A glutamate on an exposed β-strand was the landmark of this site on a virion structural protein from Streptomyces, offering a partner both its backbone and its charged side chain. The starting design, an 80-residue minibinder, laid a strand of its own along that edge and covered the neighboring nonpolar surface with helices and an N-terminal loop.

Target sequence: MATPISFFRGTAPTTLTTAYTVPEAGTAIVTNIVAANPGTAVGAVVVKLDGVEILPAVGIAAKGVLTLEINQVISEDQTIQVQGSGSACTLHVCGVEVV

Starting binder sequence: GPVLPITSAQVRLMMRIYKLFGANVQRITFYDPEAEEVEVVEPGEVEVDEKEIEEEVEEYAEEAPWLAELFKPLKKAAAQ

Backbone model:
């Protein structure tokens, strides 16, 4: 069964945090990442899929945005990890969970 | 975290890195503060040559060292 899902939505935490772990016998497809900086200084975001950075502390301008449209498959027990630094950015990571 | 905001040239290099290693990134949309506009980069807009990409990543070692942090792990993952 395939379910549209938000893997993470909120302010990027200042410590690298596991936002999601793929369930047993599951697969997840990450389709979109959106990072927005509502602040007045540069903010940076990290997103790791299965421990590998897809966004490696990329700087987002004050009042700016960065989005990725992707198709990244992760499997049982693999993780999505997120982190922010500098100006606090909001982060949205979403896609489909298949169990 | 980086001190400077991402530039259009850096985003285009990001896309070339993703494309080189088959990371299935279909679109990057970002605000470019120098141009004062939102820009869109898609894989069809960039060309891939691994030697050129690697040289450019090295040229960014001071300004945008995060490009090397993108390049190295994706290269390692693709080799497996």
């Amino acid at each position: 069964m395939a379910t549209p899902i938000s893997f993470f939505r909120g302010t990027a935490p200042t410590t690298l945090t596991t936002a999601y772990t793929v369930p047993e016998a599951g697969t997840a497809i990450v389709t979109n990442i959106v990072a927005a900086n509502p602040g007045t200084a540069v903010g940076a975001v990290v997103v790791k899929l299965d421990g590998v950075e897809i966004l490696p502390a990329v700087g987002i301008a004050a009042k700016g945005v960065l989005t990725l449209e992707i198709n990244q498959v992760i499997s049982e027990d693999q993780t999505i990890q997120v982190q922010g630094s500098g100006s606090a950015c909001t982060l949205h990571v979403c896609g489909v969970e298949v169990v | 975290g980086p001190v400077l905001p991402i530039t259009s040239a850096q985003v285009r290099l990001m896309m070339r890195i993703y494309k080189l290693f088959g990371a299935n990134v279909q679109r990057i949309t970002f605000y470019d503060p120098e141009a004062e506009e939102v820009e869109v980069v898609e894989p069809g807009e960039v060309e891939v040559d691994e030697k050129e990409i690697e040289e450019e990543v090295e040229e960014y070692a001071e300004e945008a060292p995060w490009l090397a942090e993108l390049f190295k792990p994706l290269k390692k993952a693709a080799a497996q």

Every structure and binding verdict here came from computation, and none from experiment. Each mutant was built on the best design so far, which I call the baseline.

The first mutation, E69R in the binder's third helix, was computed to be favorable. The binder's original Glu69 had only grazed Glu53 and Pro56 of the target, whereas arginine formed a salt bridge with Glu53 and rested against the proline ring. The likely benefit was that a negative charge next to a target carboxylate became a positive one, on a side chain long enough to cover some nonpolar surface too. This mutant became the baseline.

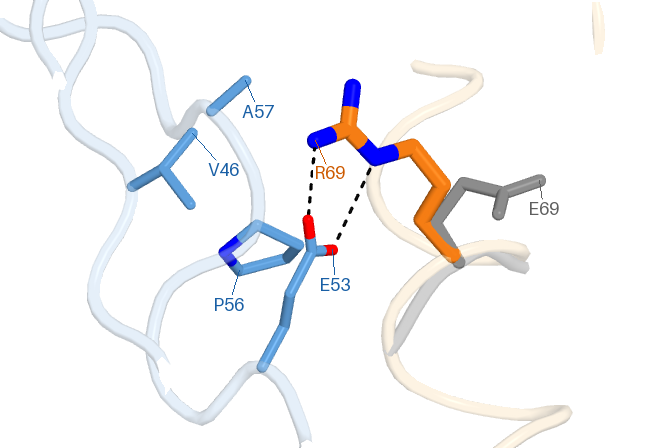
E69R near target Val46, Glu53, Pro56 and Ala57, with the old side chain in gray, the new one in orange and target residues in blue. Dashes in these pictures mark polar contacts in a single prediction; the description keeps to bonds found in a majority of the models.

Q26N, in the binder's pairing strand, left predicted binding unchanged. Gln26 had shared a backbone hydrogen bond with target Glu69, the landmark glutamate, while also leaning on target Glu69 and Ile70 and hydrogen bonding to the backbone of Ile70. Asparagine, one methylene shorter, kept only the backbone pairing. The extra reach of glutamine apparently contributed little overall, and the baseline stayed as it was.

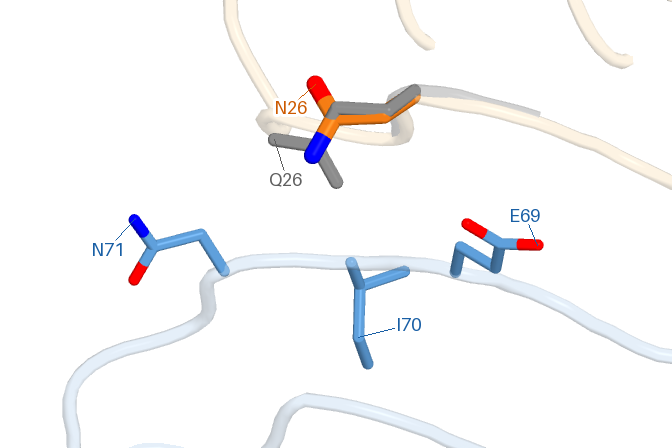
Q26N beside Glu69, Ile70 and Asn71 of the target.

V25L and R27H together were predicted to bind far worse. In the loop before the strand, Leu25 still met target Ile70, as valine had. His27 kept the backbone pairing with target Glu69, but an ordinary hydrogen bond replaced the salt bridge made by Arg27. Elsewhere, binder Tyr18 came away from target Leu68 and binder Arg69 from target Pro56, although binder Ile6 and Thr29 gained contacts with target Leu66 and Thr67, respectively.

Histidine is shorter than arginine and mostly neutral, so the lost charge pairing was a reasonable suspect. The larger leucine could also have disturbed the fit, and the two effects were not separated. Both mutations were dropped.

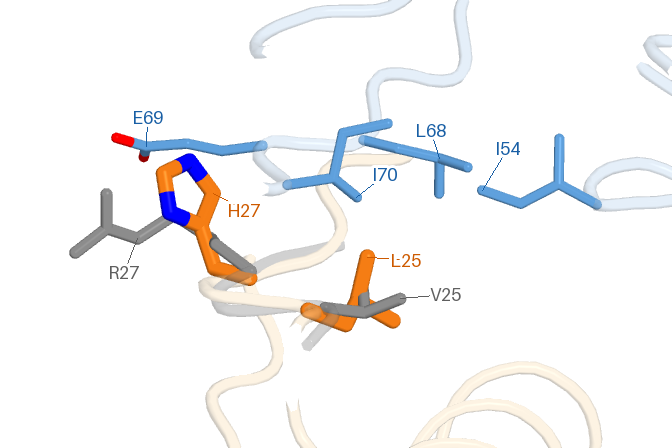
V25L and R27H with target Ile54, Leu68, Glu69 and Ile70.

Combining L4T with N24F, both in binder loops, was computed to be neutral. Position 4 stayed at the fringe of target Val42 and Gly59. Phe24 did what Asn24 had done, lying against target Asn71 and pairing with its backbone, a job that seemed not to require an amide side chain. Binder Arg69 traded its salt bridge and its packing for a hydrogen bond to the backbone of target Pro56. Neither mutation was kept.

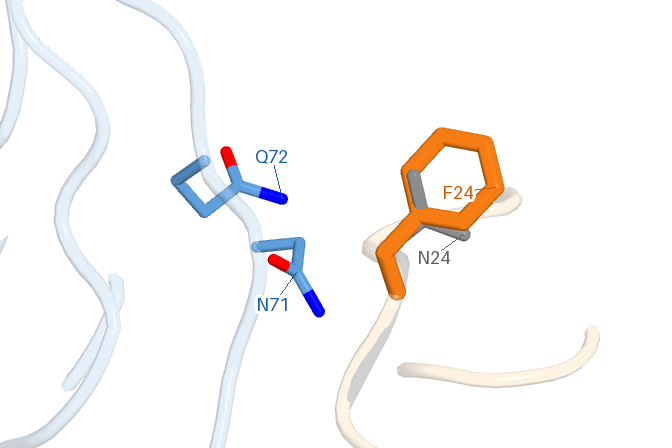
N24F next to target Asn71 and Gln72.

With I28K and Y31R, both in the pairing strand, predicted binding was sharply reduced. In the baseline, binder Ile28 had sat against target Leu68, and binder Tyr31 had touched target Gly64 while pairing with the backbone of Val65. The mutant could not be placed reliably on the target, so there were no new contacts to read. A charge facing a leucine looked costly, but this pair alone could not assign the blame, and it was discarded.

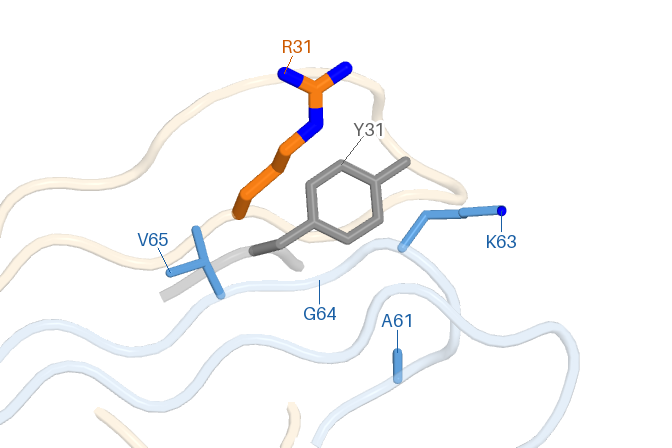
Y31R with target Ala61, Lys63, Gly64 and Val65.

R69K was expected to hurt. Arginine had bridged to target Glu53 and lain across Pro56, but lysine made only glancing contact with either. Since glutamate had been similarly detached, a positive charge alone seemed insufficient in this setting, and the side chain probably had to engage the surface as well. Arginine's longer reach and broad guanidinium group may have made that easier. The baseline retained Arg69.

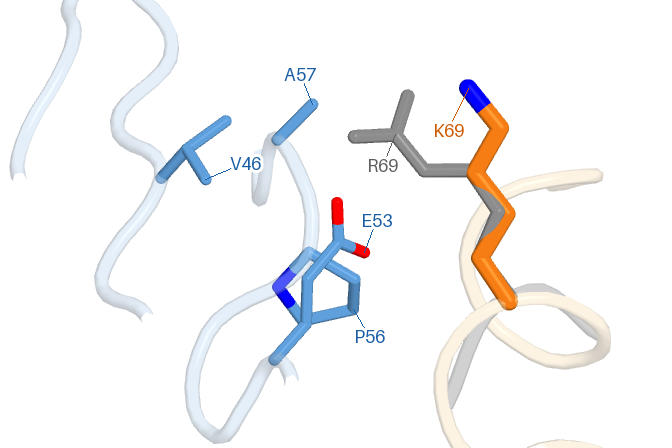
R69K near target Val46, Glu53, Pro56 and Ala57.

The single mutation I28Q was computed to be strongly unfavorable. It removed the branched hydrocarbon that had met target Leu68, and no dependable bound arrangement emerged. Glutamine is uncharged, so adding polarity or losing isoleucine's shape appeared to be enough to do the damage. Isoleucine also favors β-structure and may have supported the binder's own fold. Ile28 stayed.

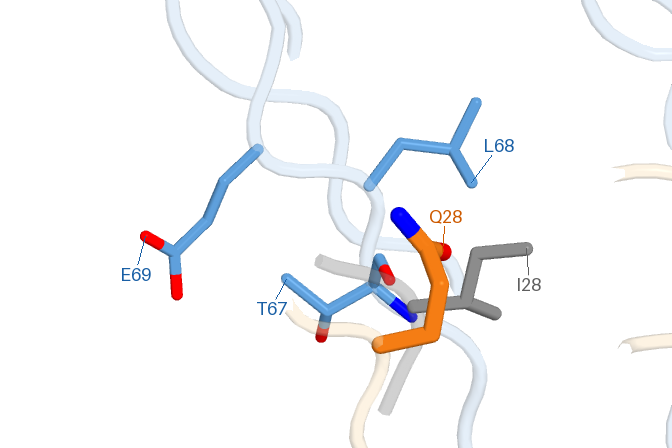
I28Q overlaid on the baseline's pose, with target Thr67, Leu68 and Glu69.

F30H, farther along the same strand, improved predicted binding. Phe30 had rested on target Leu66, while the smaller, more polar histidine only brushed Val65 and Leu66. Its neighbors rearranged: binder Thr29 gained a hydrogen bond to target Thr67, binder Asp32 reached target Ala61, and binder Pro33 moved from Ala61 to Lys63. Binder Tyr31 lost its contact with target Gly64, and binder Arg69 lost its salt bridge.

A smaller ring may have let the end of the strand settle differently, but these mixed changes did not clearly explain the gain. His30 joined Arg69 in the baseline.

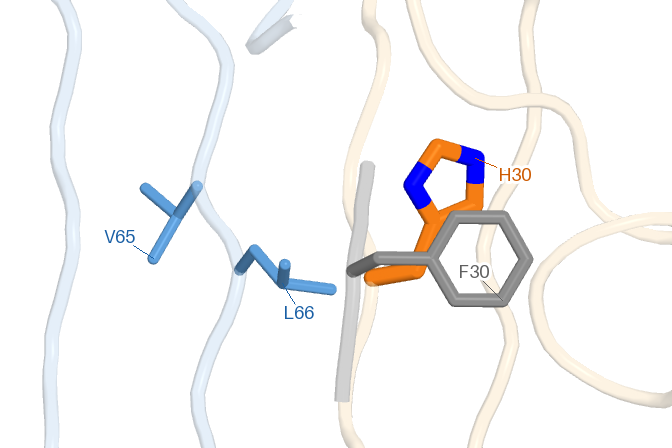
F30H beside target Val65 and Leu66.

The mutant carrying Q26N and P73A was predicted to bind better. Asn26 again kept the backbone pairing with target Glu69 and gave up the contacts with Ile70. In the third helix, Pro73 had skimmed target Val52, and Ala73 was similarly peripheral to Val52 and Glu53. The salt bridge from binder Arg69 to target Glu53 returned, and binder Pro33 added contacts with target Ala61 and Gly64. Against that, binder Ile28 eased off target Leu68, and the recent gains at binder Thr29 and Asp32 disappeared.

Replacing a helical proline with alanine restores a backbone NH and could have steadied the helix carrying Arg69. That would fit the earlier neutral result for Q26N, but P73A was never tested alone, so the credit belonged to the pair. Both were carried forward.

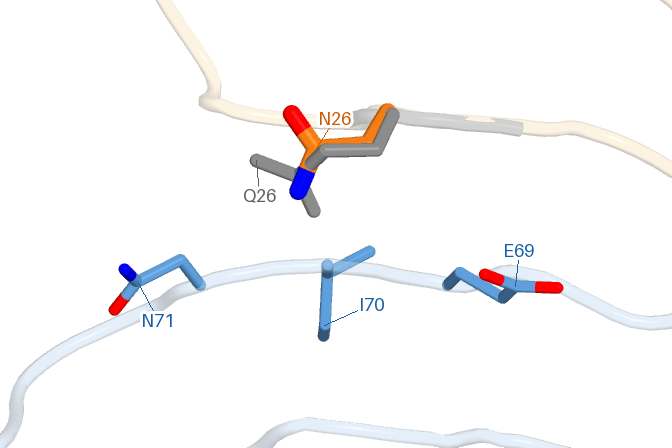
Q26N with target Glu69, Ile70 and Asn71.

T29I made no appreciable difference to predicted binding. The backbone pairing with target Thr67 survived, isoleucine added side-chain contact with that residue, and binder Ile28 closed up on target Leu68 again. Threonine and isoleucine are both β-branched and comfortable in strands, which may be why either served. The added contacts brought no computed advantage, so Thr29 remained.

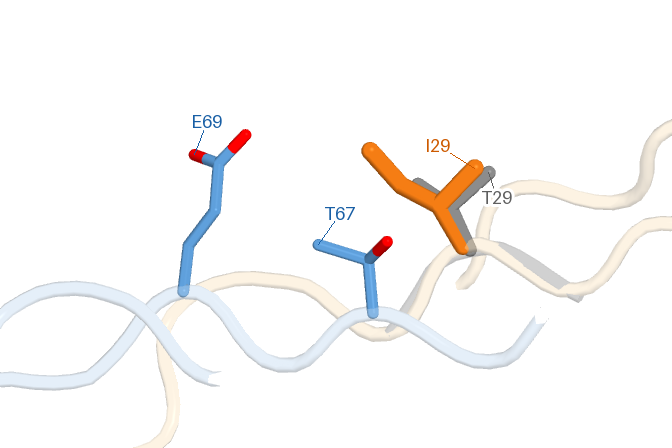
T29I near target Thr67 and Glu69.

R69K, made on the updated baseline, was computed to be neutral. Arg69 had held a salt bridge to target Glu53 while touching Pro56 and hydrogen bonding to its backbone. This time lysine kept the salt bridge and lay against both residues, though it lacked the hydrogen bond. The same mutation had thus been unfavorable where lysine failed to engage and tolerated where it succeeded, which suggested that the surrounding design governed its fit. Arginine was kept.

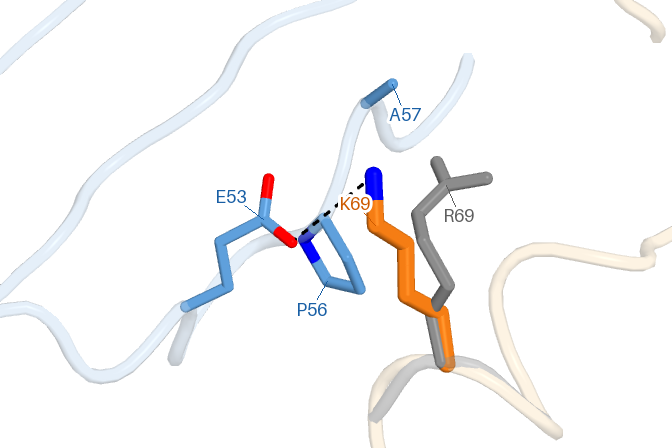
R69K alongside target Glu53, Pro56 and Ala57.

A23V, in the loop leading into the strand, was expected neither to help nor to hurt. The backbone of Ala23 had hydrogen bonded to target Gln72, and valine replaced that bond with packing. Binder Asn24 also lost a hydrogen bond to the backbone of target Asn71, while binder Asn26 and Ile28 gained contact with target Glu69 and Leu68. The added packing may have roughly offset the polar losses. The mutation was not adopted.

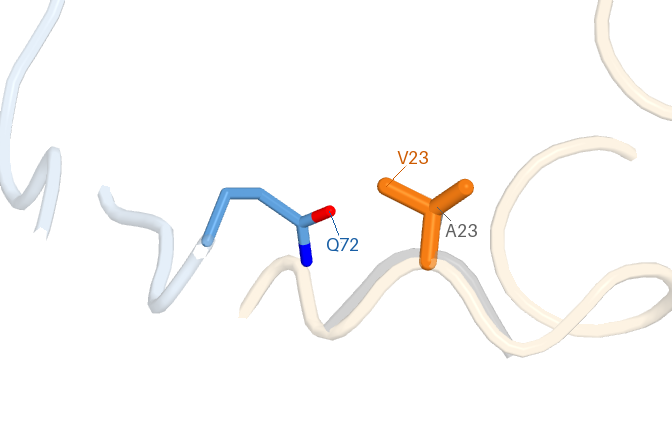
A23V next to target Gln72.

Pairing I28K with A73F was expected to hurt badly. In this baseline, binder Ile28 only lightly touched target Leu66, Thr67 and Leu68, and binder Ala73 sat at the margin of target Val52 and Glu53. The mutant gave no trustworthy complex and was rejected. A bulky phenylalanine might have contributed, but every mutant with a polar residue at position 28 had ended this way. Isoleucine's light contact suggested that its role went beyond touching the target, perhaps to holding the strand in shape.

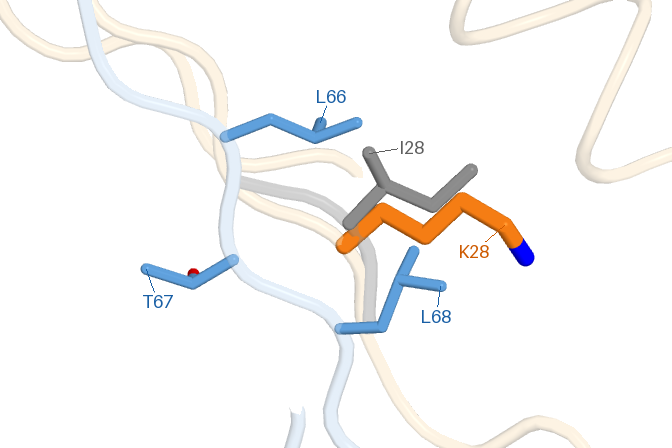
I28K with target Leu66, Thr67 and Leu68.

After I6P in the N-terminal loop, predicted binding was about the same. Ile6 had leaned on target Val58 and made a backbone hydrogen bond with Gly59. Proline, which has no backbone NH, lost both interactions and simply lay against Gly59. Its rigidity, or the renewed contacts of binder Ile28 and Thr29 along the strand, may have compensated. The baseline kept Ile6.

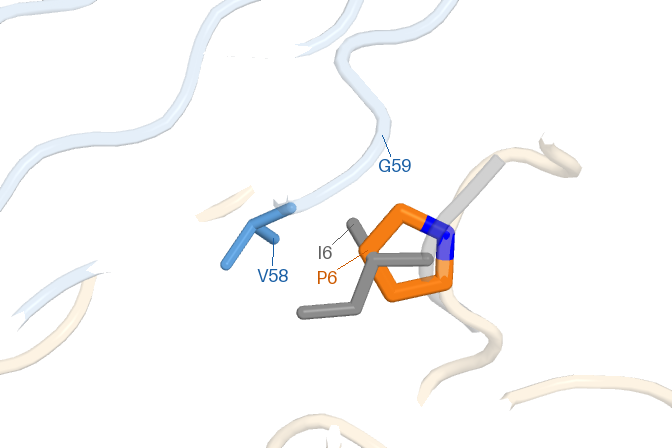
I6P beside target Val58 and Gly59.

L4F had no clear effect on predicted binding. Leucine had scarcely reached target Val42 and Gly59, phenylalanine did no more, and the rest of the interface was undisturbed. A larger hydrophobic group generally pays only when it has a surface to bury against, and this position seemed to offer little. Leu4 stayed.

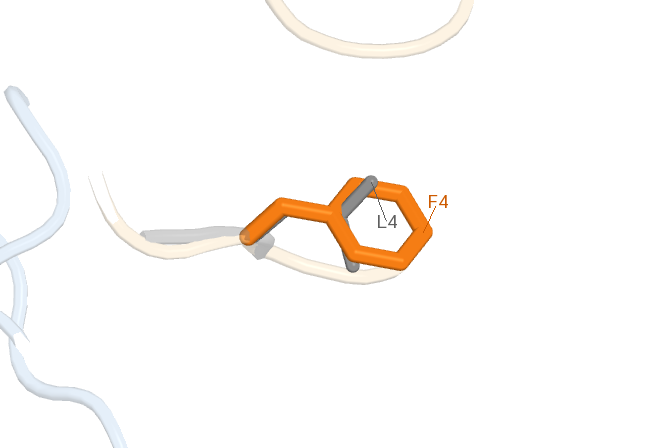
L4F on the binder, with no target residue near enough to be drawn.

The double mutant N26K and L74Y was predicted to bind about as well as the baseline. Lys26 preserved the backbone pairing with target Glu69 and lay against that residue without forming a salt bridge. In the third helix, Leu74 had been marginal to target Val52, whereas tyrosine reached both Val52 and Ile54. Binder Asn24 meanwhile lost its packing with target Asn71. Wider coverage gave no net computed gain, and the pair was set aside.

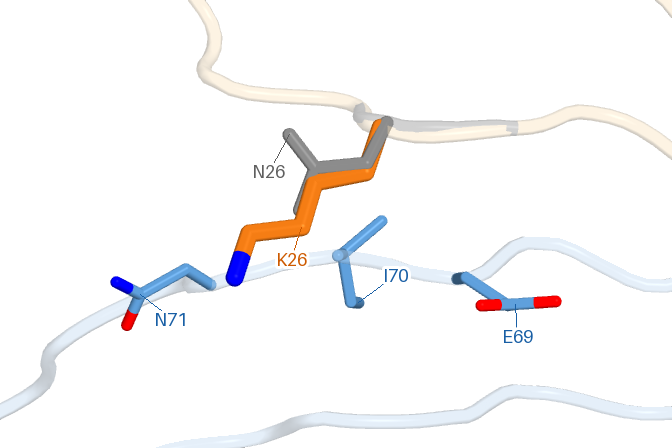
N26K near target Glu69, Ile70 and Asn71.

L4F with Y31R left predicted binding essentially unchanged. Phe4 remained peripheral, and Arg31 made the same backbone pairing with target Val65 that tyrosine had. Neither was retained, but the result helped interpret the earlier I28K and Y31R mutant. With arginine tolerated at position 31, albeit on a later baseline, Lys28 became the more probable cause of that large loss.

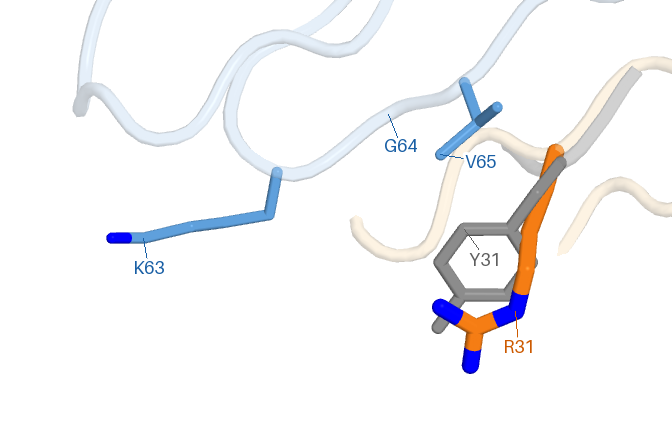
Y31R beside target Lys63, Gly64 and Val65.

P33S, in the loop after the strand, was computed to be neither favorable nor unfavorable. Proline had nestled against target Ala61, Lys63 and Gly64, while serine only grazed Lys63. Binder Asp32 took over the contact with Ala61, and binder Thr29 gained a hydrogen bond to target Thr67. This end of the interface seemed able to adopt alternative arrangements of similar worth, and Pro33 was left in place.

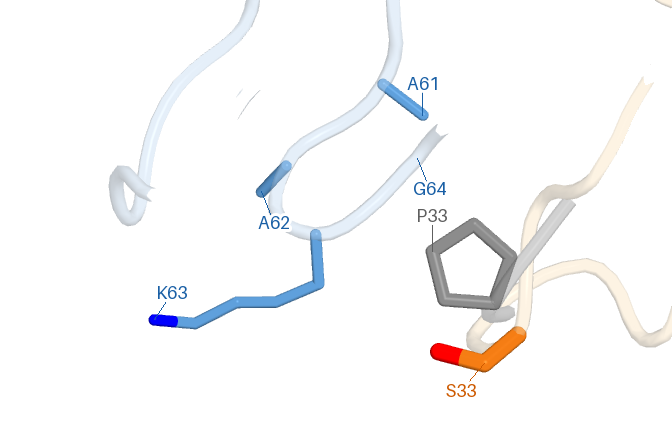
P33S with target Ala61, Ala62, Lys63 and Gly64.

The best design overall therefore carried Q26N, F30H, E69R and P73A. Its complex was modelled with confidence, and it was predicted to bind far better than the starting design.

Final binder sequence: GPVLPITSAQVRLMMRIYKLFGANVNRITHYDPEAEEVEVVEPGEVEVDEKEIEEEVEEYAEEAPWLARLFKALKKAAAQ

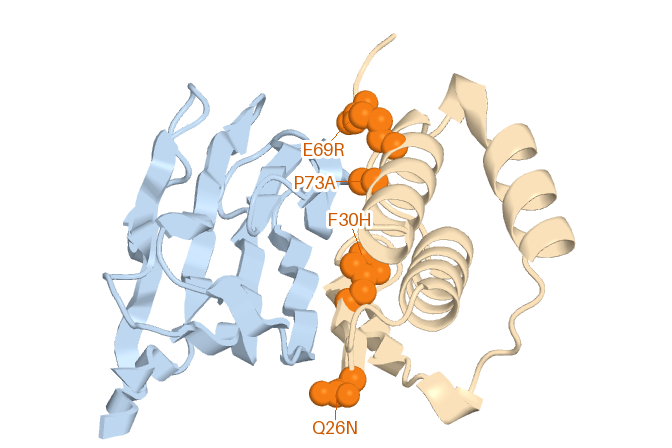
The whole final complex, with the target in pale blue, the binder in pale orange and the side chains that differ from the start as orange spheres.

For this target, the predictions favored a binder that paired its backbone with target Val65, Thr67, Glu69 and Asn71, here through binder positions 31, 29, 27, 26 and 24. Positions 24, 26, 29 and 31 tolerated the replacements tried, consistent with their backbones doing most of the work. Position 28 called for a nonpolar, strand-friendly residue such as isoleucine near target Leu68. Val25 against target Ile70 and Arg27 opposite target Glu69 were best kept together, and histidine was preferred to phenylalanine at position 30.

Beside the strand, the predictions favored a long, positive side chain at binder position 69 that could reach target Glu53 and Pro56, with arginine more dependable than lysine. Alanine in place of the helical Pro73 was favored in combination with Asn26. Binder Tyr18, Trp66 and Leu70 covered the nonpolar patch of target Ile54, Pro56, Val58 and Leu68, although their importance was never tested by mutation. The changes to avoid were a polar or charged residue at binder position 28, an acid facing target Glu53, and V25L combined with R27H, while extra bulk at binder positions 4, 23 and 74 brought no predicted benefit in the mutants that carried it.